The target is bacterial S-adenosylmethionine decarboxylase, an enzyme of polyamine synthesis. The site is a face of β-strands and their adjoining loops, where aromatic and aliphatic side chains lie among polar and charged ones.

Target sequence: MPYKRIVIDGVRHYGKHVILTASGCNAALLEKVKIADFCRDMVKRIDMVAFGEPFVERFGDGDEVGISAVQLIQTSAITIHTNDEARDMYLDVFSCKDFEADAVVQAVKDWFAPAGIESQTLLRK

The starting design is a helical minibinder of 67 residues: SSRRDERMQIFDRLLKDLPKGVLERALRTVGESFPRHLERHYPGVSDEELERFFRRLFEAVEKEQNR

Predicted starting complex, target first:
Amino acid sequence: MPYKRIVIDGVRHYGKHVILTASGCNAALLEKVKIADFCRDMVKRIDMVAFGEPFVERFGDGDEVGISAVQLIQTSAITIHTNDEARDMYLDVFSCKDFEADAVVQAVKDWFAPAGIESQTLLRK
Amino acid sequence: SSRRDERMQIFDRLLKDLPKGVLERALRTVGESFPRHLERHYPGVSDEELERFFRRLFEAVEKEQNR
Repeated sequence: MPYKRIVIDGVRHYGKHVILTASGCNAALLEKVKIADFCRDMVKRIDMVAFGEPFVERFGDGDEVGISAVQLIQTSAITIHTNDEARDMYLDVFSCKDFEADAVVQAVKDWFAPAGIESQTLLRK
Repeated sequence: SSRRDERMQIFDRLLKDLPKGVLERALRTVGESFPRHLERHYPGVSDEELERFFRRLFEAVEKEQNR
């Protein structure tokens, strides 16, 4: 199965998915330009090649106002959803190419200085 | 059909018209998770807002493919 390129302990996997929640992020989280630049930086940190520019839009109403973003990568994607009032960030990085989950965590810390951060890494057979 | 199922159908309709190929995997990955995440984060969002968001996303993808 050569298309399954992620090998961990002799087991081939189709994909790697990092699911990250950050709370109490700084004011950079409120700016579409900062979210876009974060996406560009993340692509470099995980050693990938972006497909096009980050797609970043304001979304929601009232206490649900936030920013949603998609950065496409050849066989991968980065998605972001935020909440302005809570300063919460929900980040998903899925790739068919291996990458370091710690690089994802560190990028969020560097850009948004969250008060709390939790992540989970899943392997898809 | 539930409200969530209807919202996923909006994404599926828009995705159907895009060219397939290497980009298909990335878009399918988004389609498998993104509608569920939108429902979680913005449960009060209208179907019109969702359709506008995805239409803008797919327009951006088409412009990039034509560069």

All structures and outcomes here are computed, and none has been confirmed by experiment. The binder meets the site with helix 2, helix 3 and nearby loops. Each round applies several swaps together to the running best, and they carry forward only if the design improves.

Round 1 makes the swaps G44->Y, L57->W and E64->I, which are predicted to weaken binding. Beforehand, binder G44 grazes target E64 from the loop, while on helix 3, L57 rests on target F55 and V70, and the binder's own E64 on target F51 and G52. The variant cannot be placed reliably. Tryptophan may be too bulky for the leucine's space, though any of the three could be responsible.

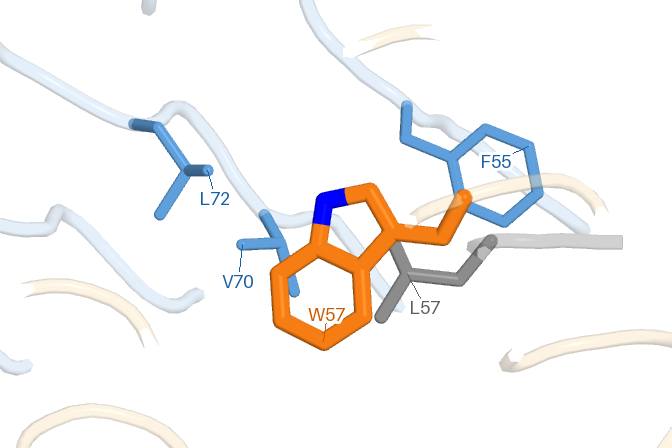
Binder L57->W beside target F55, V70 and L72, with the old side chain gray, the new one orange and target residues blue. Dashes in these pictures mark polar contacts in a single prediction; the discussion ignores those that don't recur across predictions.

Round 2 brings Y42->L and A60->H, and binding is predicted to improve. In the loop, leucine gives up the tyrosine's hydrogen bond to the target T82 backbone, but keeps target E64 and adds F59. On helix 3, histidine still touches target F55 and, unlike alanine, can hydrogen-bond through its side chain to the target E53 backbone. Binder E64 now bonds there too. Both swaps enter the running best.

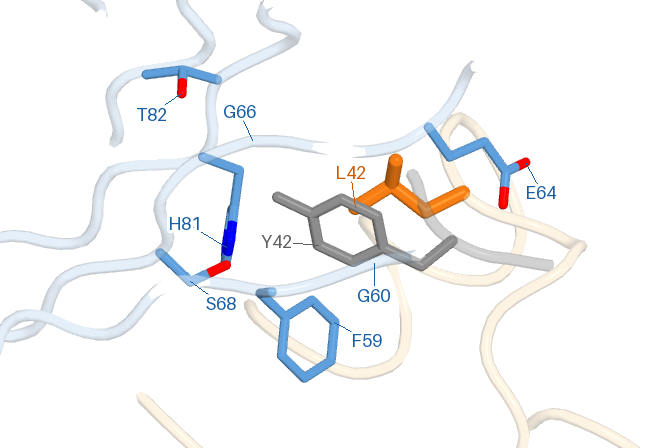
Binder Y42->L with target F59, E64, H81 and T82.

Round 3 tries S33->Y and R56->Y, leaving the design far less likely to bind, by the model. Binder S33 starts with a hydrogen bond to target T79, and R56 lies against target F55 while forming a salt bridge with E57. The new arrangement is uncertain, but tyrosine cannot supply arginine's charge and may crowd the serine's position.

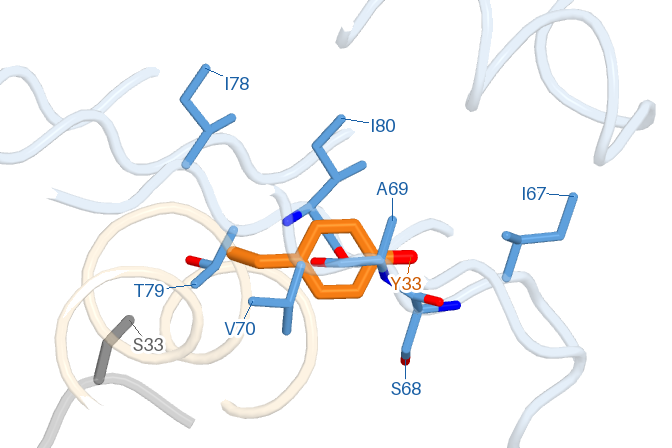
Binder S33->Y, laid onto the earlier design's pose, near target S68, V70 and T79.

Round 4 combines F34->Y, H37->W and F53->D, with a large predicted weakening of binding. In the running best, binder F34 touches target S68 and H81, H37 touches target H81 and Y90, and F53 nestles among target F55, E57, F59, S68 and V70. No dependable structure emerges. Aspartate plausibly hurts by replacing a greasy ring with a negative charge beside target E57.

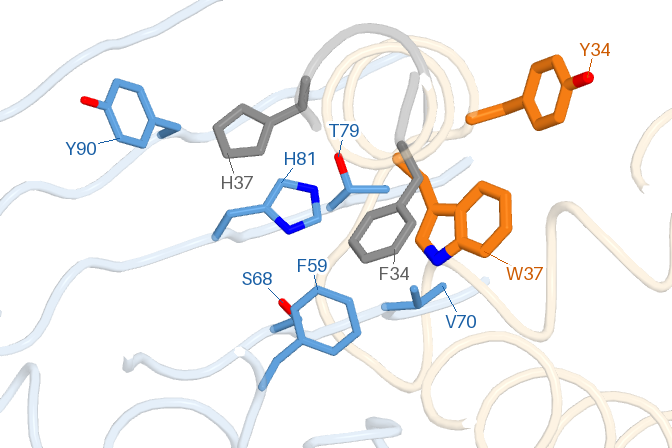
Binder F34->Y and H37->W, laid onto the earlier design's pose, near target S68, H81 and Y90.

In round 5, F34->R, L42->M and E64->R are predicted to impair binding severely. The binder's position becomes unclear, so only the old contacts guide us. Arginine brings a charge to where binder F34 meets target S68 and H81, and reverses the charge of the residue bonded to the target E53 backbone. Methionine beside target F59 is chemically the milder change.

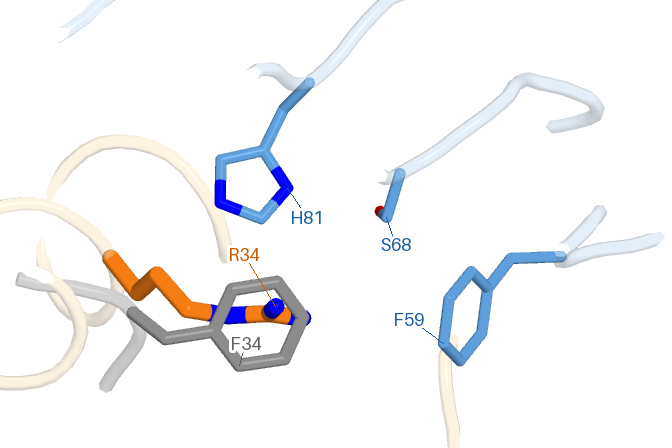
Binder F34->R with target F59, S68 and H81.

Round 6 introduces L23->V, R25->P and H37->Y on helix 2, and predicted binding is essentially unchanged. Valine keeps target F51 and adds L72. Proline drops the hydrogen bond to target Y14, and tyrosine loses the histidine's hold on target H81 and Y90. Those contacts may be dispensable, or their loss may be offset. The swaps are not kept.

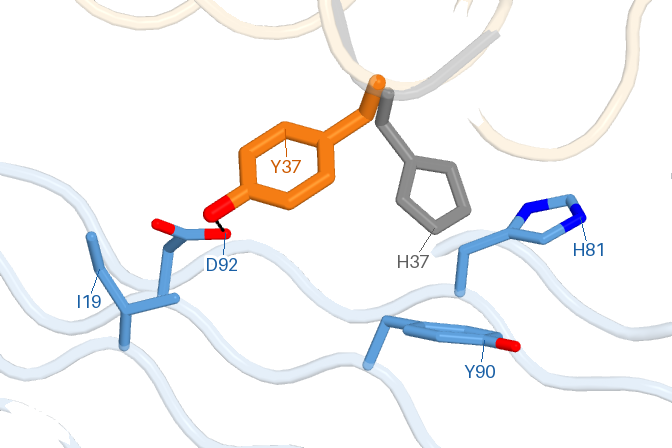
Binder H37->Y with target H81, Y90 and D92.

With T29->L, F34->N and F53->K, the round 7 design is much less likely to bind, by the model. Binder T29 originally leans on target F94, and the variant's contacts cannot be trusted. Exchanging two phenylalanines for polar side chains probably strips hydrophobic cover from the strands, even though lysine could in principle pair with target E57.

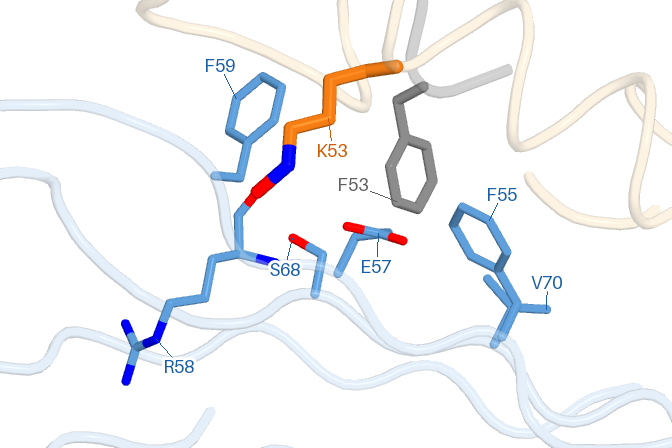
Binder F53->K with target F55, E57, F59 and V70.

Round 8 tests L27->E, L38->Y and L42->Q, which are predicted to impair binding. Binder L27 covers target L72, while L38 and L42 share target F59. The model settles on no clear complex, but each replacement adds polarity against a nonpolar partner, a likely cost.

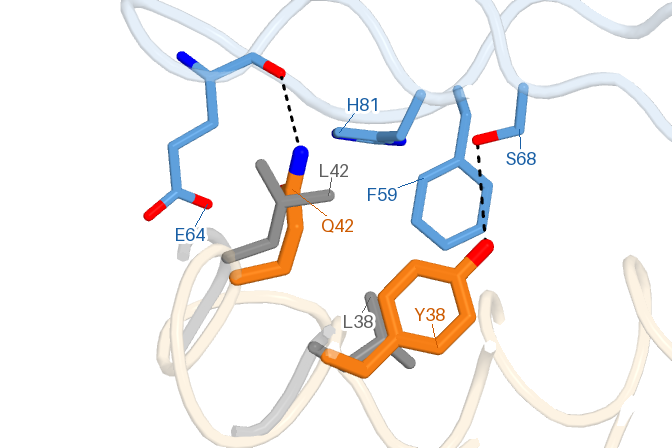
Binder L42->Q and L38->Y with target F59, E64 and H81.

Round 9 pairs F53->Q with E64->D, and binding is predicted to weaken sharply. The resulting geometry is doubtful. Glutamine presumably cannot match the ring's fit between target F55 and F59, and the shorter aspartate may not reach the target E53 backbone.

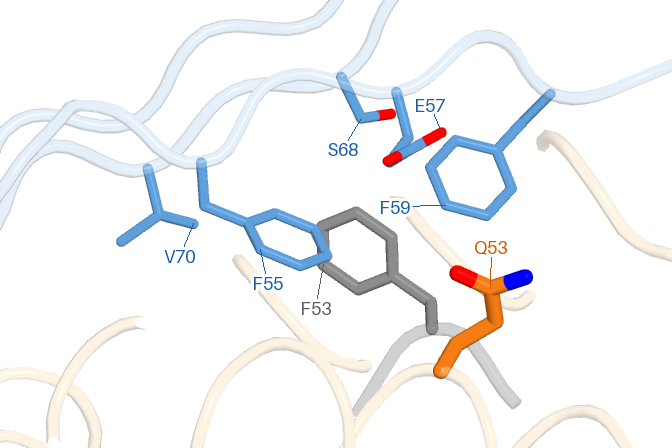
Binder F53->Q with target F55, F59 and V70.

Round 10 applies L23->Y, L27->Y and L57->H, which are predicted to impair binding greatly. These leucines contact, respectively, target F51, target L72, and target F55 and V70. Without a reliable structure, one can only infer that rigid, partly polar rings fit poorly in at least one of these places.

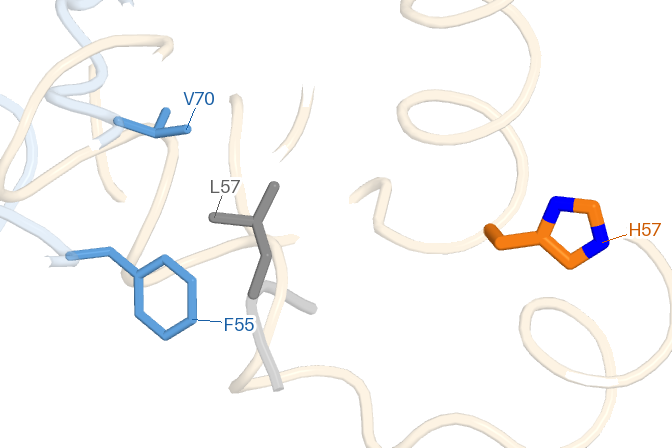
Binder L57->H, laid onto the earlier design's pose, near target F55 and V70.

In round 11, V30->L and F34->M make the design less likely to bind, by the model. Binder V30 sits on target V70, one helical turn from binder F34. Both swaps preserve hydrophobic character, so shape may be the problem, although the variant is too uncertainly placed to tell.

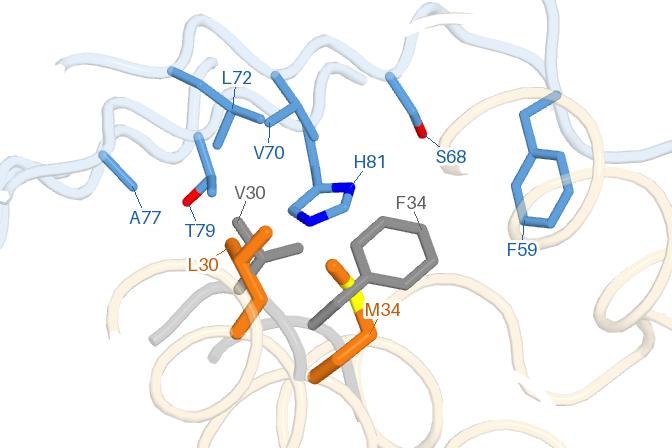
Binder V30->L and F34->M with target S68, V70 and H81.

Round 12 makes L23->Y, H37->L and L42->T, and binding is predicted to strengthen greatly. Tyrosine keeps target F51 and adds Q74, while leucine keeps target Y90 and releases H81. Threonine retains target F59 and E64 and reaches H81, as binder L38 now does. Hydrogen bonds to target Y14 and T79 disappear, so better packing may explain the gain, though no swap is isolated. All three join the running best.

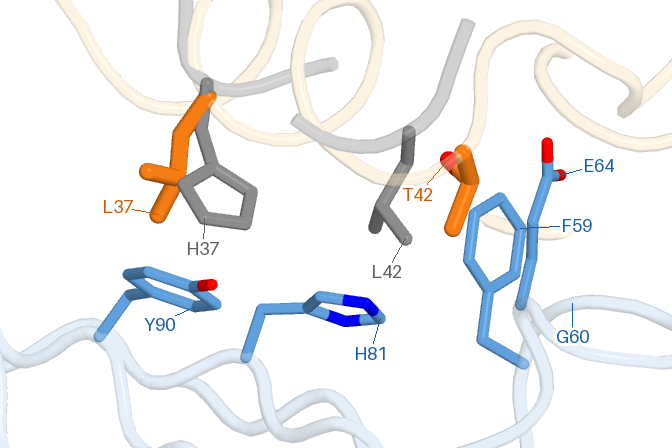
Binder L42->T and H37->L with target F59, E64, H81 and Y90.

Round 13 tries Y23->P and T42->F, which are predicted to weaken binding. Proline keeps the tyrosine's partners and adds target L72. Phenylalanine loses target F59, while binder F34 parts from target V70 and T79, and binder L38 from target H81. The larger loop residue or the proline may shift helix 2.

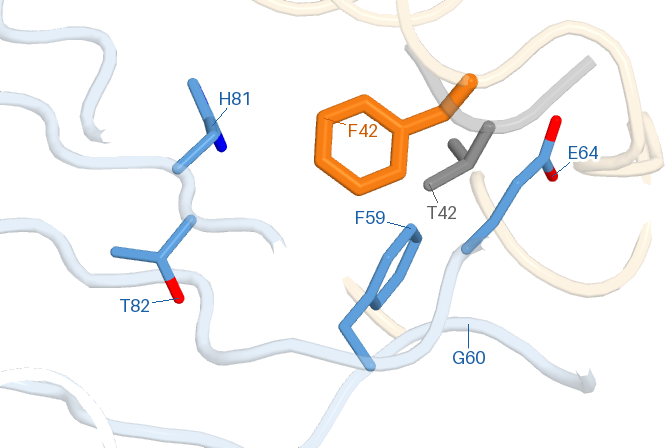
Binder T42->F with target F59, E64 and H81.

With Y23->A, R25->P and S33->I, the round 14 design is more likely to bind, by the model. Alanine still meets target F51, and proline touches target T75 where arginine has no stable partner. Isoleucine trades a hydrogen bond to target D92 for contact with target H17, D92 and F94, plausibly burying more surface. These swaps carry forward.

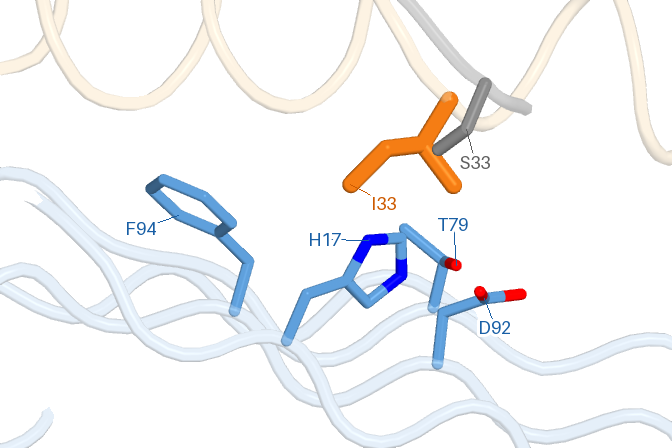
Binder S33->I with target H17, D92 and F94.

Round 15 combines F34->N and L38->I, and binding is predicted to weaken drastically. Asparagine loses target V70 and only brushes T79, while isoleucine keeps target F59 but loses H81. A new hydrogen bond from binder E49 to the target G60 backbone apparently cannot make up for the lost packing.

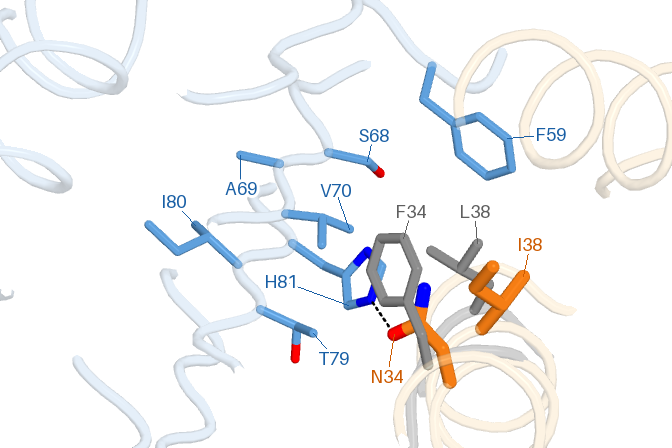
Binder F34->N and L38->I with target F59, V70, T79 and H81.

In round 16, F34->L and G44->S leave predicted binding about level. Leucine loses target T79 and just skims V70. Serine keeps the loop's backbone hydrogen bond to target E64 and bonds to it through the side chain too. Either a smaller hydrophobe suffices at position 34 or the serine compensates. The running best stands.

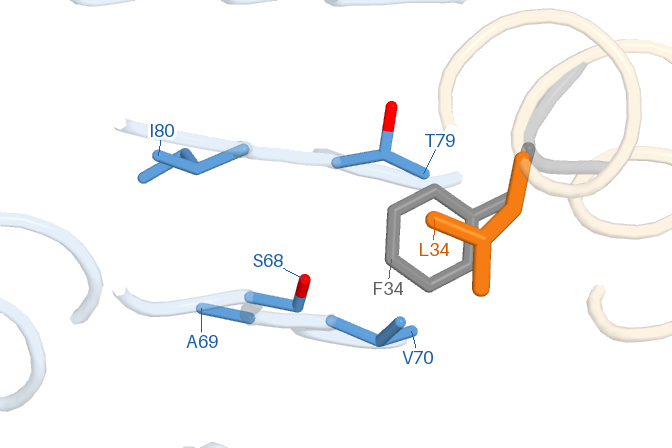
Binder F34->L with target S68, V70 and T79.

Round 17 tests A26->S and E49->N, with little effect on predicted binding. Serine stays against target L72 and adds hydrogen bonds to the backbone of target I73, T75 and S76. Asparagine removes a negative charge near target D61. Both look helpful, so the contacts do not explain the flat result, and neither is kept.

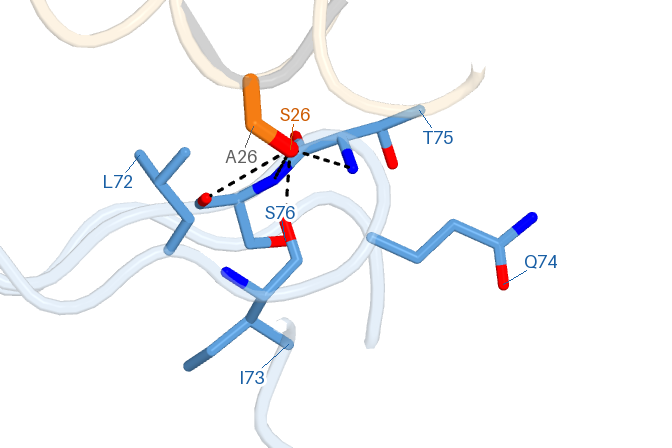
Binder A26->S with target L72, I73, T75 and S76.

The overall best is the round 14 design, predicted to bind far more strongly than the start, with a confidently modelled interface. It carries L23->A, R25->P, S33->I, H37->L, Y42->T and A60->H.

Final sequence: SSRRDERMQIFDRLLKDLPKGVAEPALRTVGEIFPRLLERHTPGVSDEELERFFRRLFEHVEKEQNR

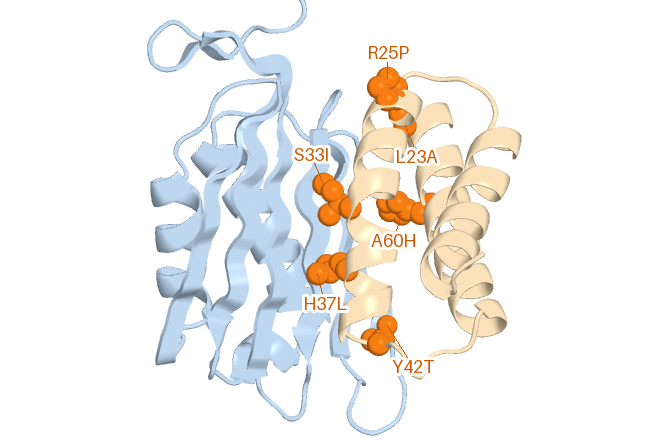
The final complex, with the target pale blue, the binder pale orange and side chains that differ from the start as orange spheres.

Against this target, the predictions favor a closely fitted hydrophobic face. On helix 3, binder F53 and L57 together cover target F55, F59 and V70. On helix 2, binder L27, V30, F34 and L38 cover target L72, V70, T79 and F59. Position 34 appears to need a hydrophobe of suitable shape, with leucine tolerated in one combination.

Around that core, the favored designs have aliphatic side chains at binder positions 33 and 37, facing target F94 and Y90, and a compact threonine at 42. Binder H60 and E64 hydrogen-bond to the target E53 backbone, and position 23 accepts several sizes. The predictions argue against charged or strongly polar residues at binder 34 and 53 and extra bulk in the core, and added hydrogen bonds do not guarantee a gain. Since every round changes several residues, each of these preferences remains an inference.